# Mutational analysis of a nanobody against a Shewanella glutathione S-transferase-like protein

The target was a glutathione S-transferase-like protein from Shewanella.

Target sequence: MITLYGTPNTRSVRVLWALEETGIAYDYRKMDLKGGECRQAEYLAINPNGKVPALVDGDLTLLETNAICHYIAELGTDLLPNDIKARAKVRQWNDFALSELEVAPWMLLKNQLIYPSDERLAPEALRSTMVWESQRAQGILILALEHQDYLLPTGFSLADIHICVGLLMHFKTDLPLRPELLPYLKRCMSRPAIARLQAMGELPPLPL

Starting nanobody sequence: EVQLVESGGGLVQAGGSLRLSCVASGITISGRVLAWYRQPPGNERDWVATILRSSTAYADSVKGRFTVSRDNAKNTLYLQMNSLEPEDTATYYCWDWISNIWGQGTLVTVSS

Backbone model:
Amino acid sequence: MITLYGTPNTRSVRVLWALEETGIAYDYRKMDLKGGECRQAEYLAINPNGKVPALVDGDLTLLETNAICHYIAELGTDLLPNDIKARAKVRQWNDFALSELEVAPWMLLKNQLIYPSDERLAPEALRSTMVWESQRAQGILILALEHQDYLLPTGFSLADIHICVGLLMHFKTDLPLRPELLPYLKRCMSRPAIARLQAMGELPPLPL
Amino acid sequence: EVQLVESGGGLVQAGGSLRLSCVASGITISGRVLAWYRQPPGNERDWVATILRSSTAYADSVKGRFTVSRDNAKNTLYLQMNSLEPEDTATYYCWDWISNIWGQGTLVTVSS
Repeated sequence: MITLYGTPNTRSVRVLWALEETGIAYDYRKMDLKGGECRQAEYLAINPNGKVPALVDGDLTLLETNAICHYIAELGTDLLPNDIKARAKVRQWNDFALSELEVAPWMLLKNQLIYPSDERLAPEALRSTMVWESQRAQGILILALEHQDYLLPTGFSLADIHICVGLLMHFKTDLPLRPELLPYLKRCMSRPAIARLQAMGELPPLPL
Repeated sequence: EVQLVESGGGLVQAGGSLRLSCVASGITISGRVLAWYRQPPGNERDWVATILRSSTAYADSVKGRFTVSRDNAKNTLYLQMNSLEPEDTATYYCWDWISNIWGQGTLVTVSS
């Protein structure tokens, strides 16, 4: 039995997306972040960092969203190619999503909502740098998608989940999104798994 | 600190019009993804409309009758509701995606 600990409307949505794409049965425990549930002894025994998401499968406890998503993709079907070189490209895009694409919207979000007000960076200067970072990452994606529907030529994969969540974070933080990426994002967001997440209240319907 | 306050609800006859307002404080609505939801009596909260930059989307049940807009100078989100039907009776909520903050709601009752 897989148990996922998470919170709606967070970056953990990619774990739910992977679970819904694979059809793996799971128990979803919604955590009360505002009520401090992640700081209580019961949860800290599962995740000492007091953060979500966390996945439990028997005697395995996994932290870190990318590790969790990759585990789900290995258990299920159709999110990872069989070819080892193609799997390496999936890992490459997963790292790119976290380190190159998401850093800009994540820093802006933390500066707006998470940092104490007296620790926040000057908003205009931070935003200028984050726009620059984001535009470079998007340029790489545009080239990679020039002649194909998904990041891998074999079709939709875990790579697309990570990248699409990173692109959605751009709208959440009002970062400019290159229009060349909109058809790709719309394609991914039209998948049946997304409709199920929207019905669950995990993603809003978006006019893309 | 972040607050969304809806207003403009009330009793209206079928076929009538009403404009809801959602005034934001503690945030600037410019550039944000904002939405209207509604909760009919005894039912779950349903999505009504989303505004994302200059783009809008609507639930099929309200398309062509409702218009979402914003006034950045007044820090206010609007929902213009035309050709109201008894099925539109609900408490209407505005919602900000980045903060995940809801307003307290404003009741709209459409009488036959």

All structures and binding effects described here were computed rather than measured.

## 1. R53Y + I98D + N100T

Nanobody R53 lay against target F171, formed a salt bridge with D174 and hydrogen-bonded to the L175 backbone. I98 touched target L113 and K172, and N100 grazed target N9. The variant was predicted to be strongly deleterious. It could not be placed reliably, perhaps partly because tyrosine cannot preserve the salt bridge.

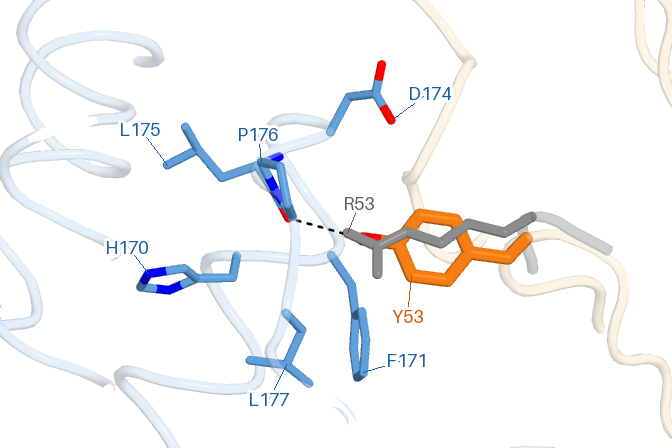
R53Y near target F171, D174 and L175, with the old side chain gray, the new one orange and target residues blue. In every panel, a dashed line is a polar contact in that particular model; the text counts only contacts that most of the models share.

## 2. A57E + W95L

Nanobody A57 rested on target P207, and W95 on target N9 and P204. Computed binding went down. In a shifted pose, E57 only brushed target L208, L95 grazed target P204 and P205, and nanobody T50 lost its hydrogen bond to the P205 backbone. New contacts from framework Y37 and W47 apparently did not compensate.

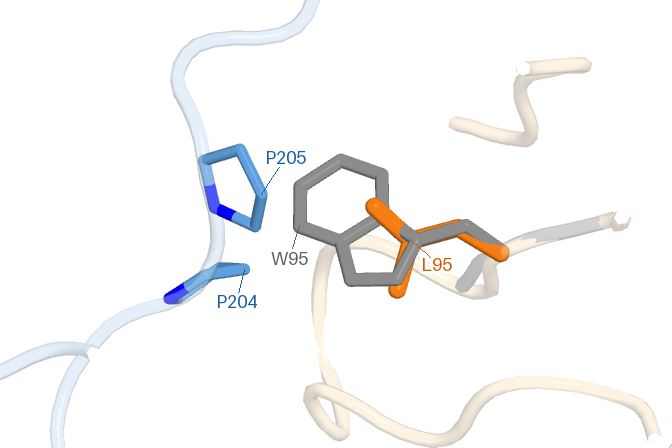
W95L near target P204 and P205, with the old binder laid onto the new pose.

## 3. R53W + S55Y + S99W + N100H

Nanobody R53 paired with target D174 and S55 touched P207, while S99 and N100 skimmed target L113 and N9, respectively. The variant came out far behind in the prediction. No dependable pose emerged; lost charge pairing and added bulk were both plausible causes.

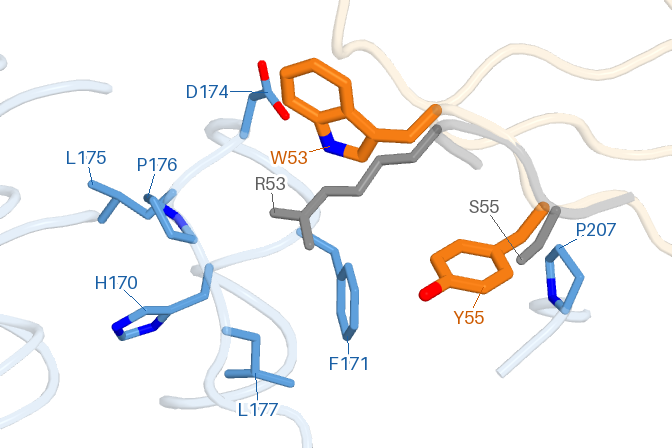
R53W + S55Y laid onto the incumbent's pose, near target F171, D174 and P207.

## 4. G31H + A57V

Nanobody G31 lightly touched target F171 and D174, and A57 sat against target P207. The mutations gave a large predicted loss. The binding geometry became uncertain, possibly because one or both positions had little room for a larger residue.

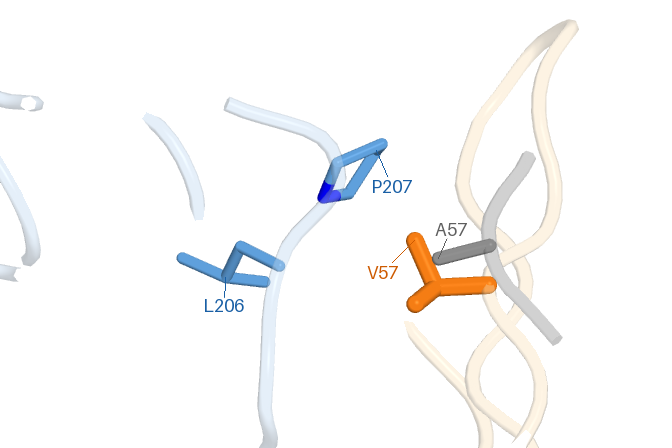
A57V beside target L206 and P207.

## 5. T50I + I101K

Nanobody T50 hydrogen-bonded to the target P205 backbone and contacted P207, whereas I101 just reached target K34. The pair was predicted to be deleterious. Its pose was unresolved, but removing the hydrogen-bonding threonine hydroxyl may have contributed.

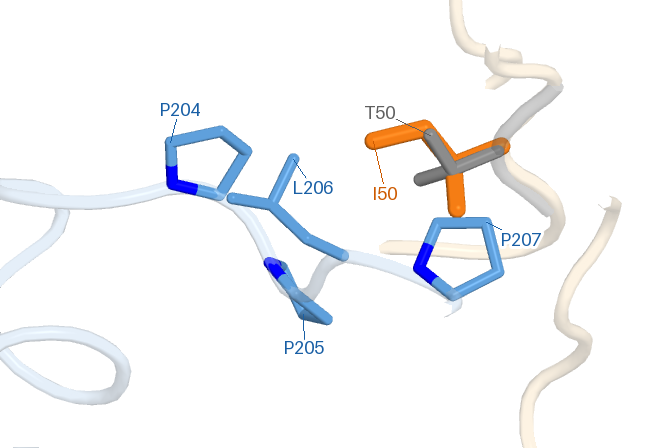
T50I laid onto the incumbent's pose, near target P205 and P207.

## 6. S30G + N100D

Nanobody S30 had no stable target contact, and N100 only grazed target N9. Computed binding went up sharply, and the variant became the incumbent. D100 settled against target N9 and used its backbone to hydrogen-bond to K34, while G30 brushed target D174. The negative charge may have drawn CDR3 toward the lysine, although the mutations were not tested separately.

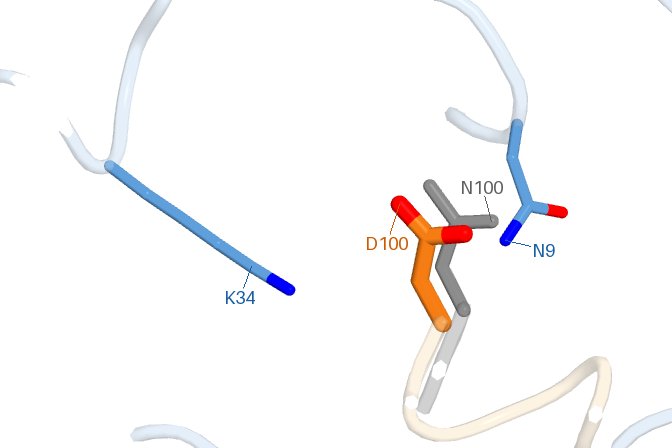
N100D with target N9 and K34.

## 7. G31A + R53Y + I98F + D100H

Nanobody G31 and R53 faced target F171 and D174, I98 touched target L109, K172 and T173, and D100 engaged target N9 and K34. A large predicted loss followed. No reliable complex was obtained, plausibly because the charges of both R53 and D100 were removed.

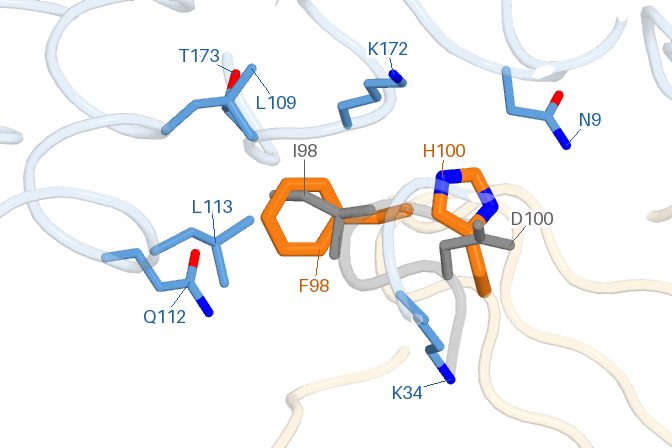
I98F + D100H near target N9, K34, L109 and K172.

## 8. L52I + R53G + W95F

Nanobody L52 nestled among target F171, L206 and P207, R53 paired with target D174, and W95 contacted target N9 and P204. This combination was predicted to be highly deleterious. Its placement was uncertain. Loss of the arginine side chain offered one explanation, but the conservative substitutions could also have disturbed packing.

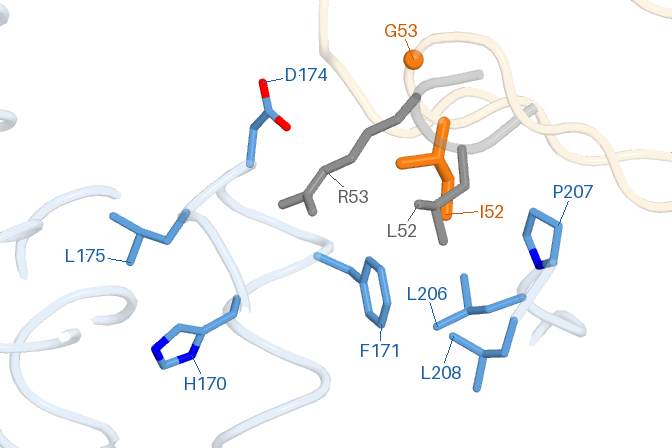
L52I + R53G near target F171, D174, L206 and P207.

## 9. S99Q + D100F

Nanobody S99 skimmed target K34 and L113, while D100 contacted target N9 and K34. Computed binding went down steeply. No trustworthy pose was found; phenylalanine was probably a poor match for the polar surroundings of position 100.

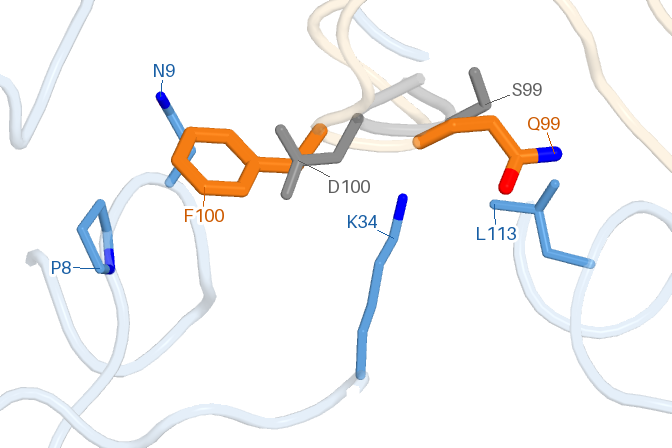
S99Q + D100F near target N9, K34 and L113.

## 10. R32L + S55A + W97Y + I98K

Nanobody R32 grazed target Q112, and S55 touched target P207. W97 hydrogen-bonded to target N9 and lay against K172, P204 and L206, while I98 met target L109, K172 and T173. The variant came out behind in the prediction.

Y97 lost the N9 and L206 contacts, and nanobody R53 lost its hold on target F171 and L175. A55 retained P207, L32 brushed K172, and K98 gained a hydrogen bond to Q112. That bond apparently could not offset the losses, some of which may have reflected the smaller ring at position 97.

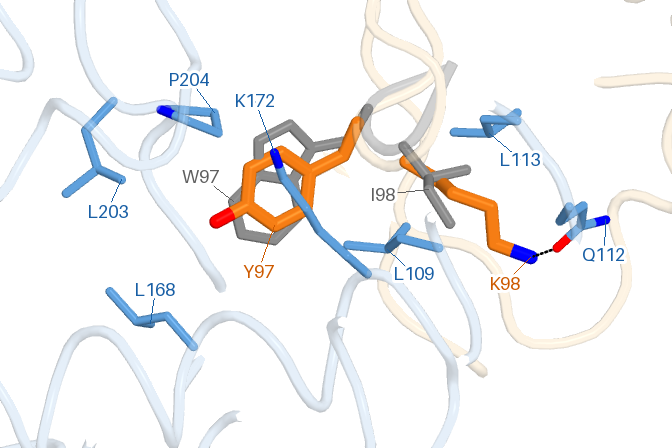
W97Y + I98K near target L109, Q112, K172 and P204.

## 11. A57S + I98L + D100N

Nanobody A57 contacted target P207, I98 touched target L109, K172 and T173, and D100 engaged target N9 and K34. A predicted gain made this variant the incumbent. S57 stayed on P207, L98 exchanged T173 for target L113, and nanobody R32 gained a hydrogen bond to target Q112. N100 kept only faint contacts, so a better hydrophobic fit of L98 may have helped outweigh a cost of the reversion.

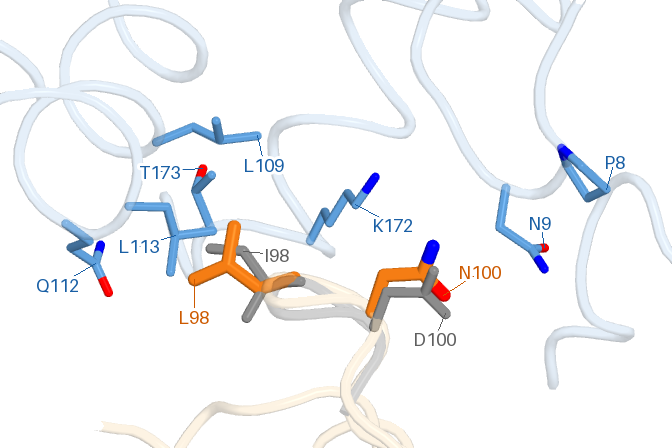
I98L + D100N near target N9, L109, L113 and K172.

## 12. G30S + S54D + S55K + N100D

Nanobody G30 brushed target D174, S54 had no persistent contact, S55 touched target P207, and N100 skimmed target P8, N9 and K34. The variant was predicted to be beneficial and replaced the incumbent.

D100 recovered the N9 packing and K34 hydrogen bond. K55 kept P207, reached target L208 and hydrogen-bonded to its backbone, despite lying near the like-charged target K186. These additions probably accounted for the gain, since contacts at positions 30 and 54 were unchanged, but no mutation was isolated.

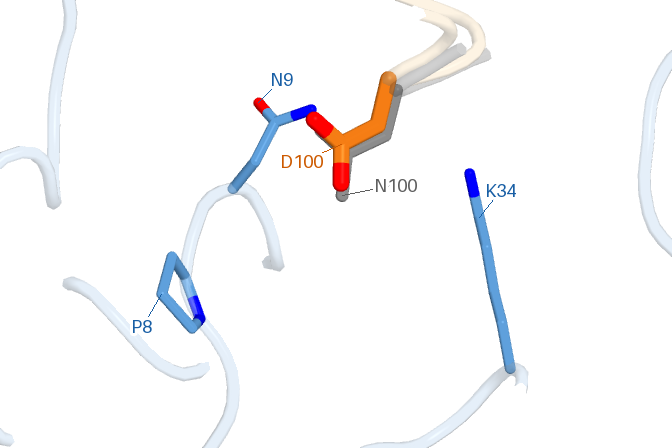
N100D beside target P8, N9 and K34.

## 13. W95L + W97E + L98D + D100W

Nanobody W95 and W97 both contacted target N9 and P204, L98 lay against target L109, L113 and K172, and D100 engaged target N9 and K34. The predicted loss was large. The nanobody could not be positioned with confidence, probably because much of the hydrophobic surface of CDR3 had been reduced or made acidic.

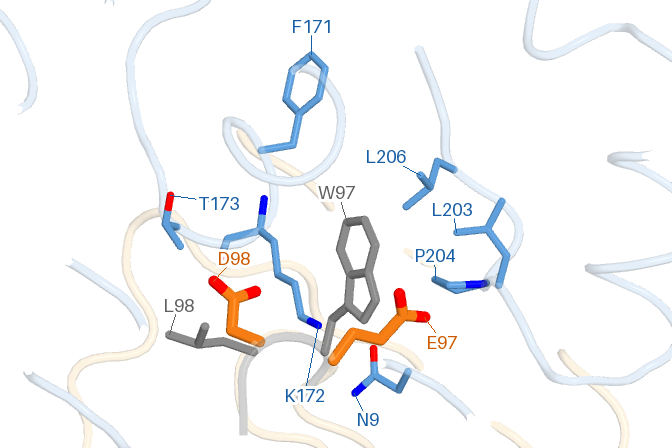
W97E + L98D laid onto the incumbent's pose, near target N9, K172, P204 and L206.

## 14. G31V + L52I + S57H

Nanobody G31 bordered target F171 and D174, L52 touched target F171, L206 and P207, and S57 rested on P207. The variant fell far behind in the prediction. Its pose was undetermined. As in variants 4 and 8, enlarging small residues or moving the branch point at position 52 may have spoiled a close fit.

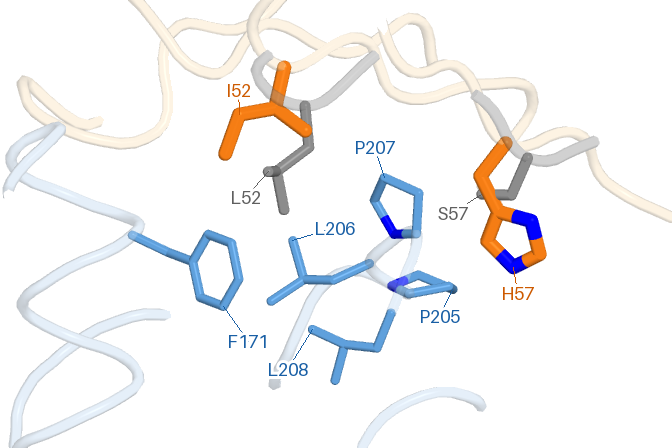
L52I + S57H near target F171, L206 and P207.

## 15. S30E + V33K + R53N + L98V

Nanobody S30 grazed target D174, and V33 grazed target F171 and L206. R53 formed the D174 salt bridge, and L98 contacted target L109, L113 and K172. Computed binding went down markedly. No credible pose remained; the missing salt bridge and a lysine beside nonpolar residues were possible reasons.

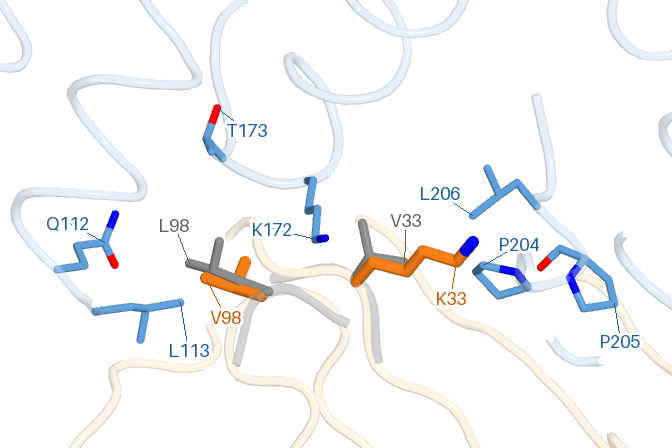
V33K + L98V laid onto the incumbent's pose, near target L113, K172 and L206.

## 16. G31L + R32N + L52Y

Nanobody G31 skimmed target F171 and D174, R32 hydrogen-bonded to target Q112, and L52 touched target F171, L206 and P207. The mutations were predicted to be strongly deleterious. L31 and Y52 both contacted D174, the tyrosine adding a hydrogen bond but losing L206. N32 disengaged, and nanobody R53 lost target F171 and L175, suggesting that its larger neighbours had crowded it.

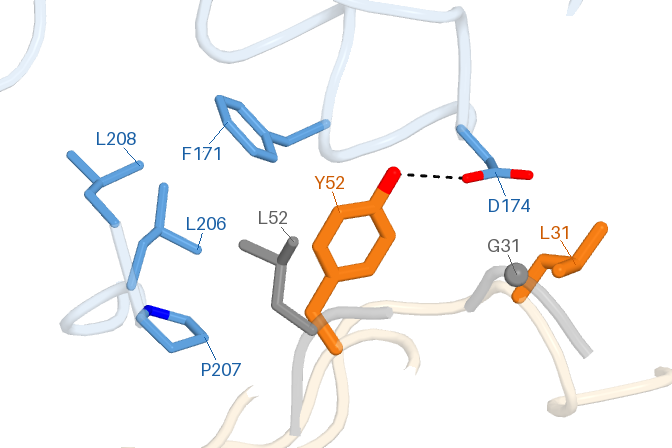
G31L + L52Y near target F171, D174, L206 and P207.

## 17. K55Y + S99V

Nanobody K55 touched target P207 and L208 and hydrogen-bonded to the L208 backbone, while S99 brushed target K34 and L113. The result was a predicted loss. V99 sat more firmly on L113, but Y55 retained only P207, and nanobody R32 lost its bond to target Q112. These losses apparently outweighed any relief of repulsion from target K186.

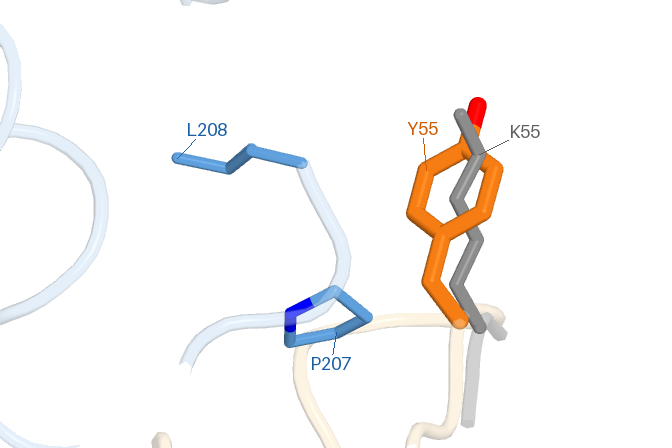
K55Y beside target P207 and L208.

## Final design and target preferences

Variant 12 was the best design and came out far ahead of the starting nanobody in the prediction. It carried S54D + S55K + A57S + I98L + N100D, and its interface was modelled with confidence.

Final sequence: EVQLVESGGGLVQAGGSLRLSCVASGITISGRVLAWYRQPPGNERDWVATILRDKTSYADSVKGRFTVSRDNAKNTLYLQMNSLEPEDTATYYCWDWLSDIWGQGTLVTVSS

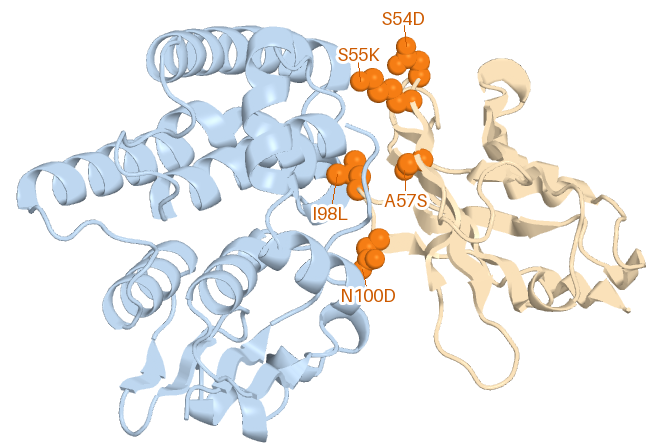
The final complex, with the target pale blue, the binder pale orange and side chains that differ from the start as orange spheres.

In CDR2, the predictions favored arginine at position 53 to pair with target D174, leucine at 52 against target F171 and L206, and threonine at 50 to bond to the target P205 backbone. Along the target's proline-rich tail, they also favored a small residue at 57 and a long hydrogen-bond donor, lysine, at 55, supported by framework W47.

In CDR3, they favored tryptophans at 95 and 97 against target N9 and P204, leucine at 98 against target L109 and L113, and aspartate at 100 near target K34, although asparagine was tolerated there. In CDR1, R32 supplied a hydrogen bond to target Q112.

The predictions argued against replacing nanobody L52, R53, W95 or W97, enlarging G31, or placing bulky residues at 57 or 100. Because every variant combined mutations, these preferences for individual positions remained inferences.